The target was a ferrous iron transporter FeoA-like domain-containing protein.

Target sequence: MNCATFNNLMTSSVSLKEEYLIVPKNLSQAEINKEYMIKDVIADDKDIVDFLFTLGCFKGETITIISILAENFVITLKDARYSIDSELAAAVLL

Starting antibody Fv, with heavy (H:) and light (L:) chains each numbered sequentially: VH: QITLKESGPTLVKPTQTLTLTCTFSGFSRSTSRRSVSWIRQPPGKALEWLASIYWNDKIYYNPSLKSRLTVTKDTSKNQVVLTMTNMDPVDTATYYCARNLFFARQYWGQGTLVTVSS VL: DIQMTQSPSSLSTSVGDRVTITCRASQDVEIVLAWYQQKPGKAPKLLIYDATRLQSGVASRFSGSGSGTDFTFTISSLQPEDVATYFCQQSLGYPWTFGQGTKLEIK

In silico complex, binder last:
């Protein structure tokens, strides 16, 4: 086994996982009509976190964007629809 | 304890520029970030949205009025300022500022009637 | 512009009656529709947001339903203090637009 073959295997394995798991950093960068799992909810303003928790944005929940227009992200979460802005969407880590 | 108040002239002549200031008080800096909007209501008519400024300083204007409108923000004074050029009698209305917060909390000023006439 | 058309334009009914007001959007506004109450000389008061969600501190006799283009606002049992004009408003598309209002009176 040479260094090039080993390095290609390791790079290929890592690249496949990252490419296969094409997940944006947060919901504000996500694609519409694609289901994502919430990894965490983090923001500098505690009111953002508290508000998102009242919608049910908890770690492990699935979330989908239905439409984006200007500052309005229409999302579905737990079979309910909500309208949130880009600041709120950016706090939802995927 | 939380208030919004519109201030500015109540009588403006045609072609003049209207400047209105929305002043906020009682808001915590850490809790009040979604948006501020300007809305007007001509006597006996429907509300008309003019402009909104968001927490990230993005500004959206009513396309039909965009060439006449400017919104600015002064965070140190807790103020949002609306400027509307080339006033006409059809612009006679009560002008409101409104603030949208988290938890669907919404606050409106009392409104100020601006009359445009010779 | 997304036109918001309300029906009826005015309504006169009795205390205790069920009131229904409709709002039709000329384009799909998803759920981004609000209902307001406005009394003479006062600023509008938000009652319903996101089509169906009751604002904090608003009486439970008020409700909203619908999505897309067809929306309904209901007062389950009219009270004397509900005499006002009611507006729908969409904020999904440019410009944000309001219905023309429904004036509600008691017989």
């Amino acid at each position: 086994m040479n260094c090039a073959t080993f390095n290609n295997l390791m790079t290929s394995s890592v690249s496949l996982k990252e490419e296969y798991l094409i997940v944006p950093k947060n919901l504000s960068q996500a694609e519409i009509n694609k289901e994502y799992m919430i990894k965490d909810v983090i923001a500098d303003d505690k009111d953002i976190v508290d508000f998102l928790f009242t919608l049910g944005c908890f770690k492990g929940e699935t979330i989908t964007i239905i439409s984006i227009l200007a500052e309005n992200f229409v999302i579905t979460l737990k079979d309910a629809r909500y309208s949130i802005d880009s600041e709120l969407a950016a706090a939802v880590l995927l | 304890q939380i208030t919004l108040k519109e201030s500015g002239p109540t009588l403006v002549k045609p072609t003049q520029t209207l400047t209105l200031t929305c002043t906020f008080s009682g808001f915590s800096r850490s809790t009040s970030r979604r948006s501020v909007s300007w809305i007007r209501q001509p006597p006996g008519k429907a509300l008309e949205w003019l402009a909104s400024i968001y927490w990230n300083d993005k500004i959206y204007y009513n396309p039909s009025l965009k060439s006449r409108l400017t919104v600015t923000k002064d965070t140190s004074k807790n103020q949002v300022v609306l400027t509307m050029t080339n006033m006409d009698p059809v612009d006679t209305a009560t002008y409101y500022c409104a603030r949208n917060l988290f938890f669907a909390r919404q606050y409106w000023g009392q409104g100020t009637l601006v009359t445009v006439s010779s | 512009d997304i036109q918001m058309t309300q029906s009826p334009s005015s309504l006169s009914t009795s205390v205790g009656d069920r009131v229904t007001i409709t709002c039709r959007a000329s384009q799909d506004v998803e759920i981004v529709l609000a209902w307001y109450q406005q009394k003479p000389g006062k600023a509008p008061k938000l009652l319903i947001y996101d089509a169906t969600r009751l604002q904090s501190g608003v009486a439970s006799r008020f409700s909203g339903s619908g999505s897309g283009t067809d929306f309904t606002f209901t007062i389950s049992s009219l009270q004397p203090e509900d005499v006002a004009t009611y507006f729908c408003q969409q904020s999904l598309g440019y410009p944000w637009t309001f219905g023309q209002g429904t004036k509600l009176e008691i017989k």

All structures and binding effects described here were computed, and none was measured.

## Candidate 1: H:Y60I

Carrying H:Y60I, the binder roughly matched the starting design in predicted affinity. In CDR-H2, H:Tyr60 had rested against target Ala70 and Glu71 and hydrogen-bonded to the latter, whereas isoleucine made no lasting contact. The contacts did not explain why this loss was tolerated. The starting design remained the current lead.

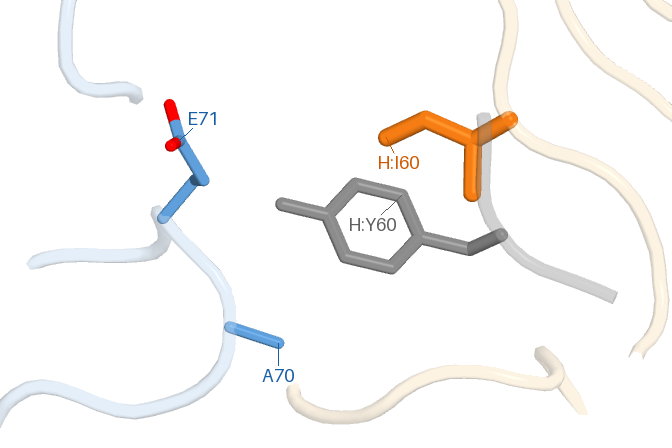
H:Y60I beside target Ala70 and Glu71, with the old side chain gray, the new one orange and target residues blue. Dashes in these pictures mark polar contacts in a single prediction; the description keeps to bonds found in a majority of the models.

## Candidate 2: H:R33H + L:E30I

With H:R33H + L:E30I in the binder, predicted affinity rose sharply, and this became the current lead. In CDR-L1, L:Ile30 traded glutamate's salt bridge to target Arg81 for packing against Val74 and Arg81. H:His33 grazed target Glu87, where arginine had made no steady contact, and the H:Arg34 salt bridge moved from target Asp85 to Asp45. Covering nonpolar surface may have helped, but neither substitution was tested alone.

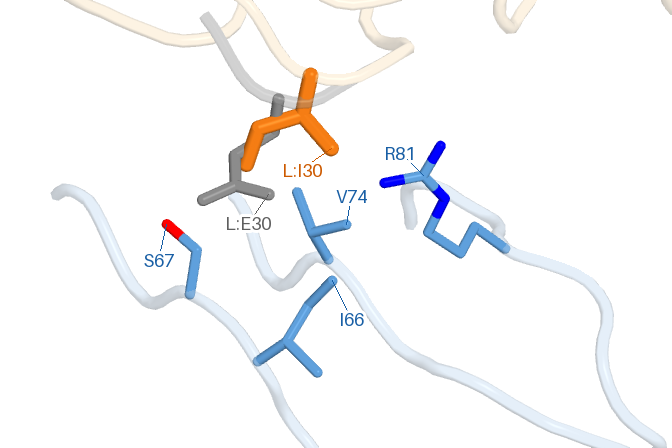
L:E30I with target Ile66, Ser67, Val74 and Arg81.

## Candidate 3: L:D50T

As a variant of the current lead, L:D50T was a weaker predicted binder. In CDR-L2, L:Asp50 had lain against target Tyr82 and Ser83 and hydrogen-bonded to the Ser83 backbone. Threonine kept only the Ser83 packing, perhaps because its hydroxyl could not reach as far as the carboxylate.

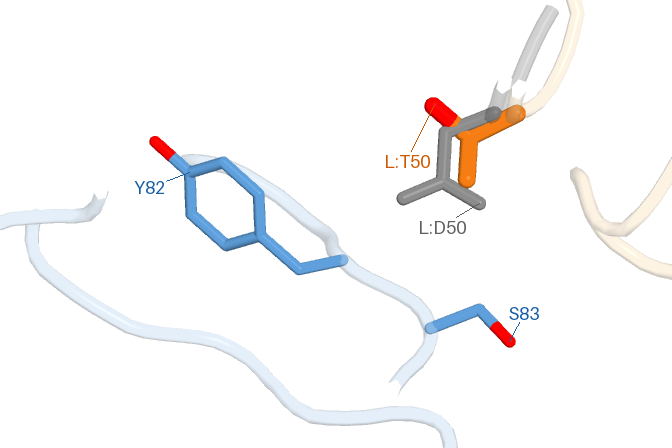
L:D50T with target Tyr82 and Ser83.

## Candidate 4: H:R34N

According to the prediction, H:R34N bound about as well as the current lead, which was kept. In CDR-H1, salt bridges to target Asp45 and Glu87 gave way to glancing contacts with Asp85 and Glu87. Some packing on target Phe51 and Ser83 also disappeared. The bridges may have offered little net benefit, since pairing charges costs them hydration.

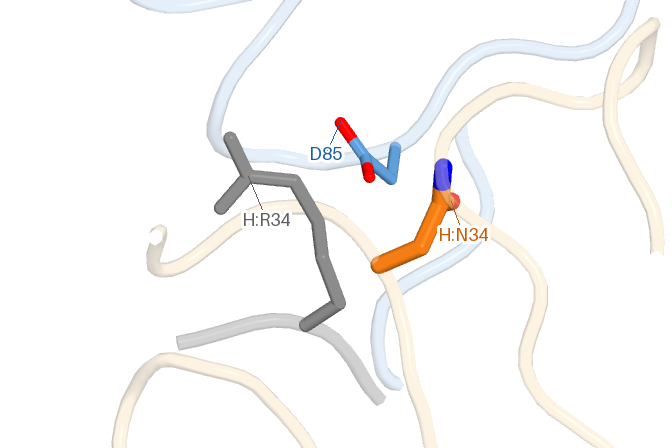
H:R34N near target Asp85, with the old binder overlaid on the new pose.

## Candidate 5: H:Y60V

Carrying H:Y60V, the binder formed a weaker modelled interaction than the current lead. Valine lost tyrosine's contacts with target Ala70 and Glu71. H:Asn56 also lost its hydrogen bond to Glu71, although H:Lys58 settled against that residue. Isoleucine had been tolerated in the starting design, so the cost of removing tyrosine may depend on the replacement or the surrounding sequence.

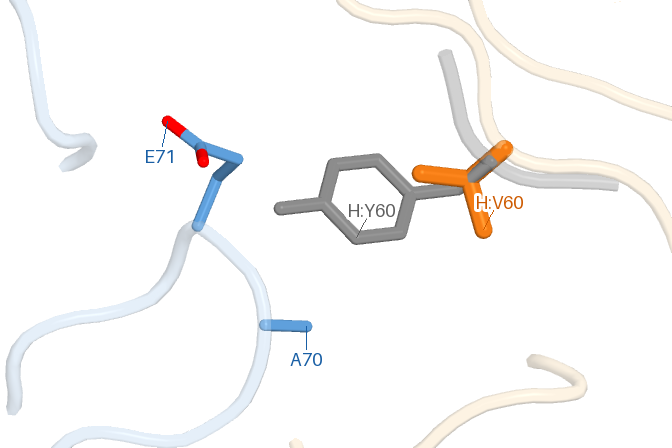
H:Y60V with target Ala70 and Glu71.

## Candidate 6: H:Y54N + H:F102P

When H:Y54N + H:F102P went into the binder, predicted affinity held, and the current lead stayed. H:Asn54 kept tyrosine's contact with target Glu71 and added a hydrogen bond, while H:Asn56 and H:Lys58 lost their bonds to it. In CDR-H3, H:Pro102 retained target Asp47, Ile48 and Phe51 but lost Leu88, and H:Phe103 gained target Asp47, Asp50 and Thr54. Gains and losses plausibly cancelled.

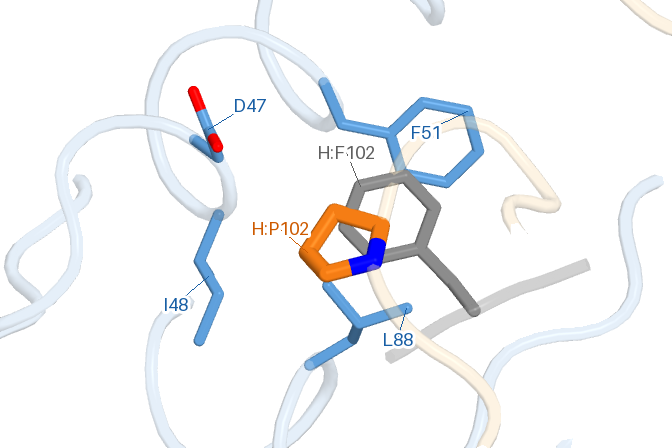
H:F102P with target Asp47, Ile48, Phe51 and Leu88.

## Candidate 7: H:R34K + L:L92S

The H:R34K + L:L92S variant was a far weaker predicted binder than the current lead. H:Lys34 lay against target Asp85 without arginine's bridges to Asp45 and Glu87. In CDR-L3, L:Ser92 only brushed target Leu69, which leucine had covered, and the pose shifted. Because H:R34N had been tolerated, the lost hydrophobic contact was a plausible cause, though it was never isolated.

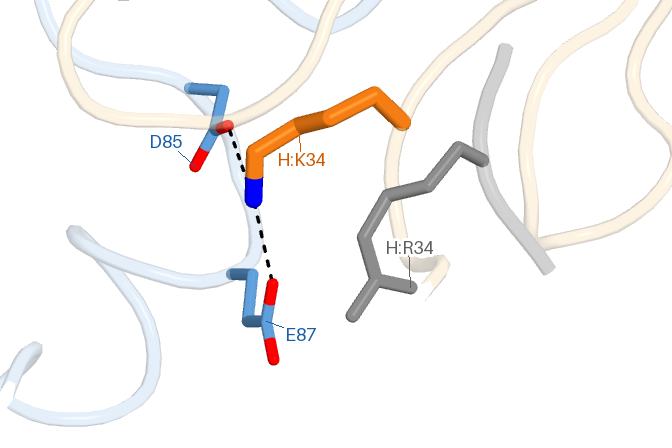
H:R34K near target Asp85 and Glu87, with the old binder overlaid on the new pose.

## Candidate 8: H:N56D

The prediction had H:N56D binding worse than the current lead. H:Asn56 had hydrogen-bonded to target Glu71. Aspartate instead placed a negative charge beside that carboxylate, and the H:Lys58 salt bridge to it vanished. Repulsion was the likely explanation.

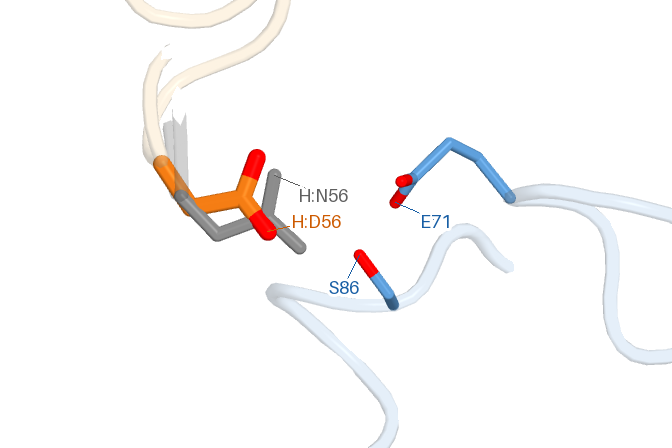
H:N56D with target Glu71 and Ser86.

## Candidate 9: H:R29L + H:L101G

In the modelled complex, H:R29L + H:L101G reduced affinity relative to the current lead. H:Leu29 lost arginine's faint contact with target Asp44, while H:Gly101 gave up leucine's packing against target Ile48 and merely skimmed Asp85. H:Trp55 and H:Asn56 also lost contacts. Glycine may have left a gap or loosened CDR-H3, but the two effects could not be separated.

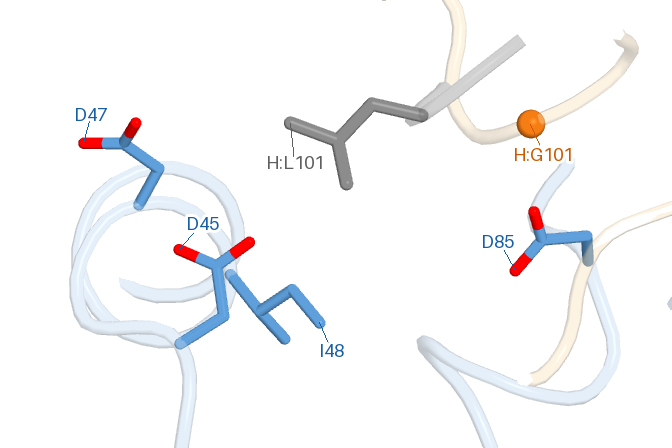
H:L101G with target Asp45, Asp47, Ile48 and Asp85.

## Candidate 10: H:F103P

Carrying H:F103P, the binder formed a stronger predicted interaction and became the current lead. H:Phe103 had made no steady target contact in the previous lead, whereas proline sat against target Phe51. Its compact ring probably suited that aromatic surface, and its restricted backbone may have steadied CDR-H3.

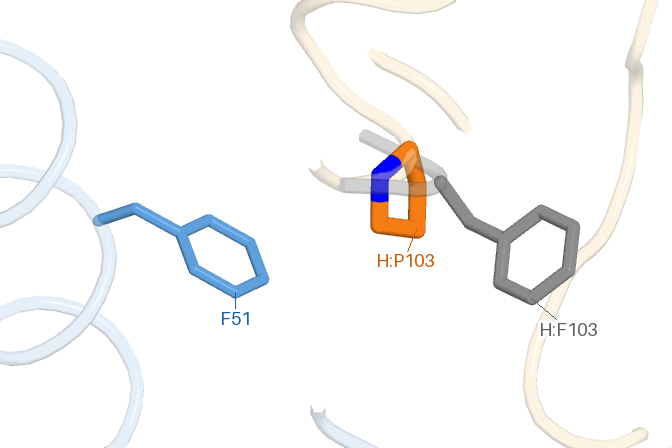
H:F103P with target Phe51.

## Candidate 11: H:Y60Q

With H:Y60Q introduced, predicted affinity fell below that of the current lead. Glutamine still met target Ala70 but lost both the packing and the hydrogen bond with Glu71. A flexible polar side chain apparently could not stand in for tyrosine's ring and hydroxyl in this background.

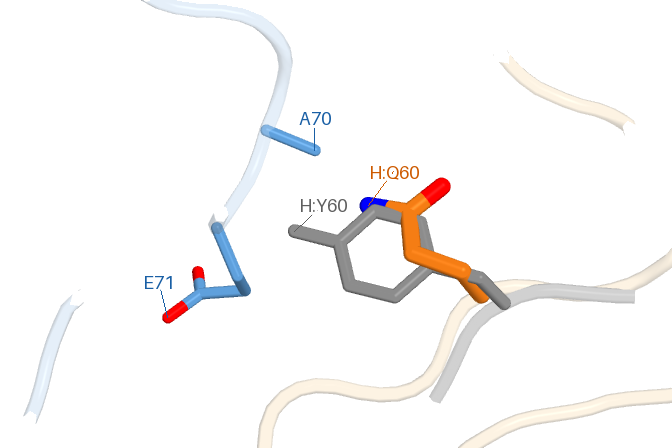
H:Y60Q with target Ala70 and Glu71.

## Candidate 12: H:S35D + H:R105K

As a variant of the current lead, H:S35D + H:R105K was a much weaker computed binder. H:Ser35 had grazed target Asp85, and H:Arg105 had formed a salt bridge with target Asp47. Neither replacement held a contact, and H:Arg34 lost target Glu87. Adding negative charge near an acidic surface and shortening the basic side chain could both have contributed.

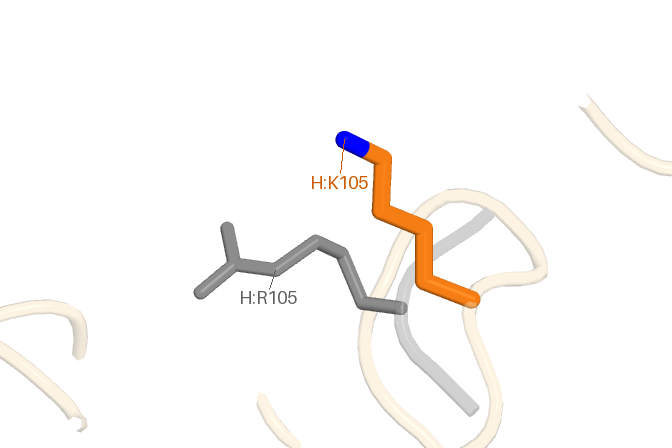
H:R105K, with the old binder overlaid on the new pose and no target residue close enough to draw.

## Candidate 13: H:S35R

According to the prediction, H:S35R bound worse than the current lead. Despite its complementary charge, arginine lost serine's light touch on target Asp85 and found no other partner. This CDR-H1 position may prefer a small residue, although so minor a contact change explained little.

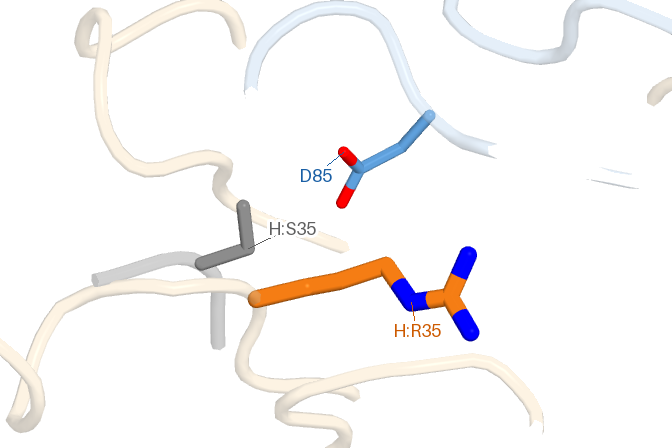
H:S35R with target Asp85.

## Candidate 14: L:S91K

For the modelled complex, L:S91K greatly reduced affinity relative to the current lead. The backbone hydrogen bond from this CDR-L3 position to target Asn72 survived, while L:Asp50 lost contact with target Tyr82. These contacts did not account for so large a drop.

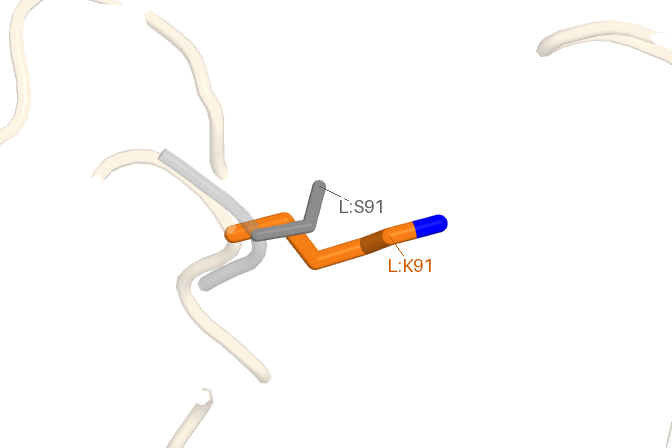
L:S91K, with no target residue near enough to draw.

## Candidate 15: H:F102G + L:S91K

Carrying H:F102G + L:S91K, the binder roughly matched the current lead in predicted affinity and was not carried forward. H:Gly102 exchanged phenylalanine's packing against target Asp47, Ile48, Phe51 and Leu88 for a backbone hydrogen bond to Asp85. L:Lys91 scarcely reached target Asn72, but H:Pro103 and L:Asp50 gained contacts with target Ser83. Glycine thus offset the predicted penalty of L:S91K, possibly by letting the loops resettle.

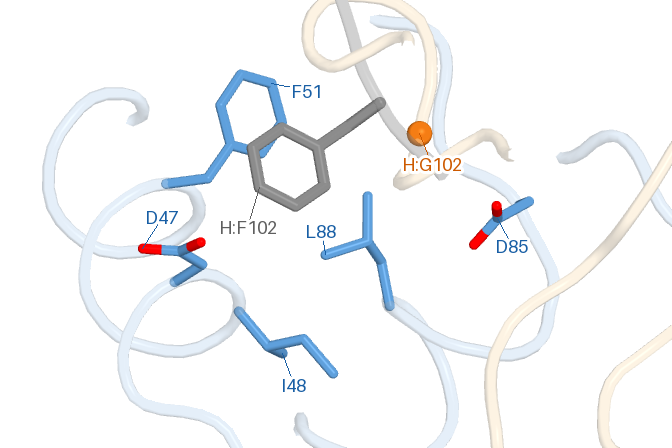
H:F102G with target Asp47, Ile48, Phe51, Asp85 and Leu88.

## Candidate 16: H:R34M + L:I31K

When H:R34M + L:I31K entered the current lead, predicted affinity fell. Methionine lost arginine's salt bridges to target Asp44 and Glu87, although H:Ser35 and H:Arg99 picked up Glu87. L:Lys31 lost isoleucine's packing against target Arg81 and Tyr82. Given the tolerance of H:R34N, placing lysine near target Arg81 was a reasonable but unproven suspect.

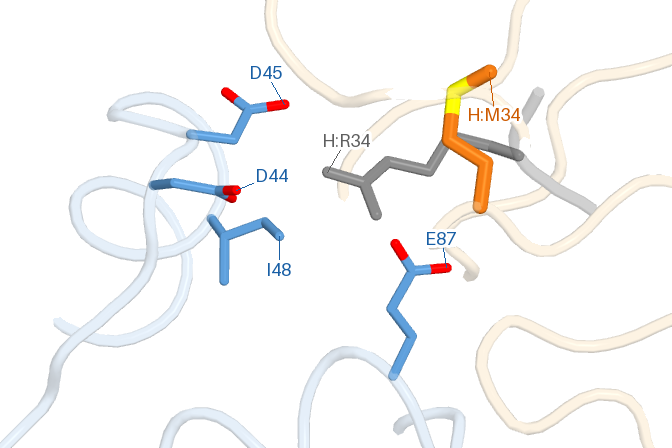
H:R34M with target Asp44, Asp45, Ile48 and Glu87.

## Candidate 17: H:R29T

The H:R29T variant was a weaker predicted binder than the current lead. Neither residue at this position made steady target contact, and the only loss was between L:Asp50 and target Tyr82. The contacts offered no direct explanation.

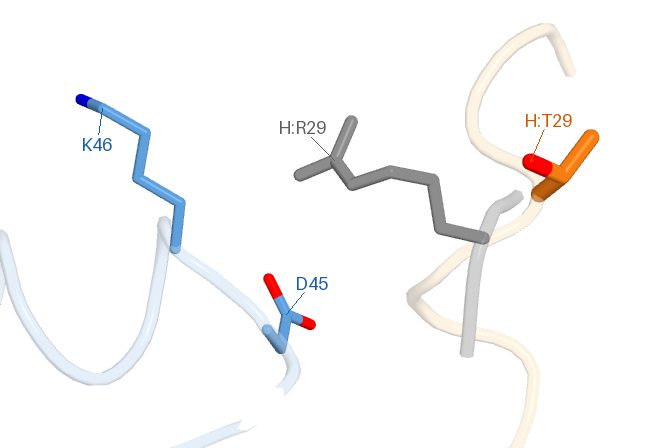
H:R29T with target Asp45 and Lys46.

## Final design

Candidate 10 was the best overall, carrying H:R33H + H:F103P + L:E30I, and was predicted to bind far better than the starting design.

Final sequence: VH: QITLKESGPTLVKPTQTLTLTCTFSGFSRSTSHRSVSWIRQPPGKALEWLASIYWNDKIYYNPSLKSRLTVTKDTSKNQVVLTMTNMDPVDTATYYCARNLFPARQYWGQGTLVTVSS VL: DIQMTQSPSSLSTSVGDRVTITCRASQDVIIVLAWYQQKPGKAPKLLIYDATRLQSGVASRFSGSGSGTDFTFTISSLQPEDVATYFCQQSLGYPWTFGQGTKLEIK

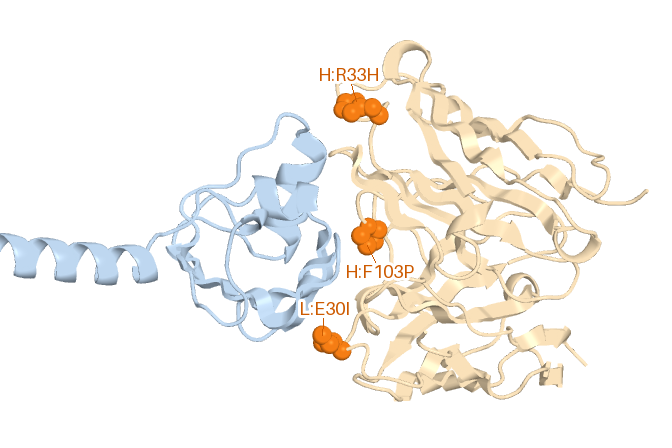
The final complex, with the target pale blue, the binder pale orange and side chains that differ from the start as orange spheres.

## What the predictions favored

The predictions favored nonpolar side chains along the target's strands: L:Ile30 against Val74 and Arg81, L:Ile31 against Arg81 and Tyr82, and L:Leu92 against Leu69, although this evidence came from paired substitutions. On the target's helical surface they favored compact H:Pro103 against Phe51. Neighboring H:Phe102 packed broadly but was replaceable in combination.

Among polar contacts, they favored hydrogen-bond donors around target Glu71 (H:Asn56 and H:Tyr60) and the L:Asp50 carboxylate at the target Ser83 backbone. H:Arg105 probably helped at target Asp47, whereas the H:Arg34 salt bridges appeared dispensable.

They disfavored an acid beside target Glu71, arginine in place of small H:Ser35, and L:S91K without a compensating change. They also favored keeping H:Arg29, even though it made no steady contact with the target.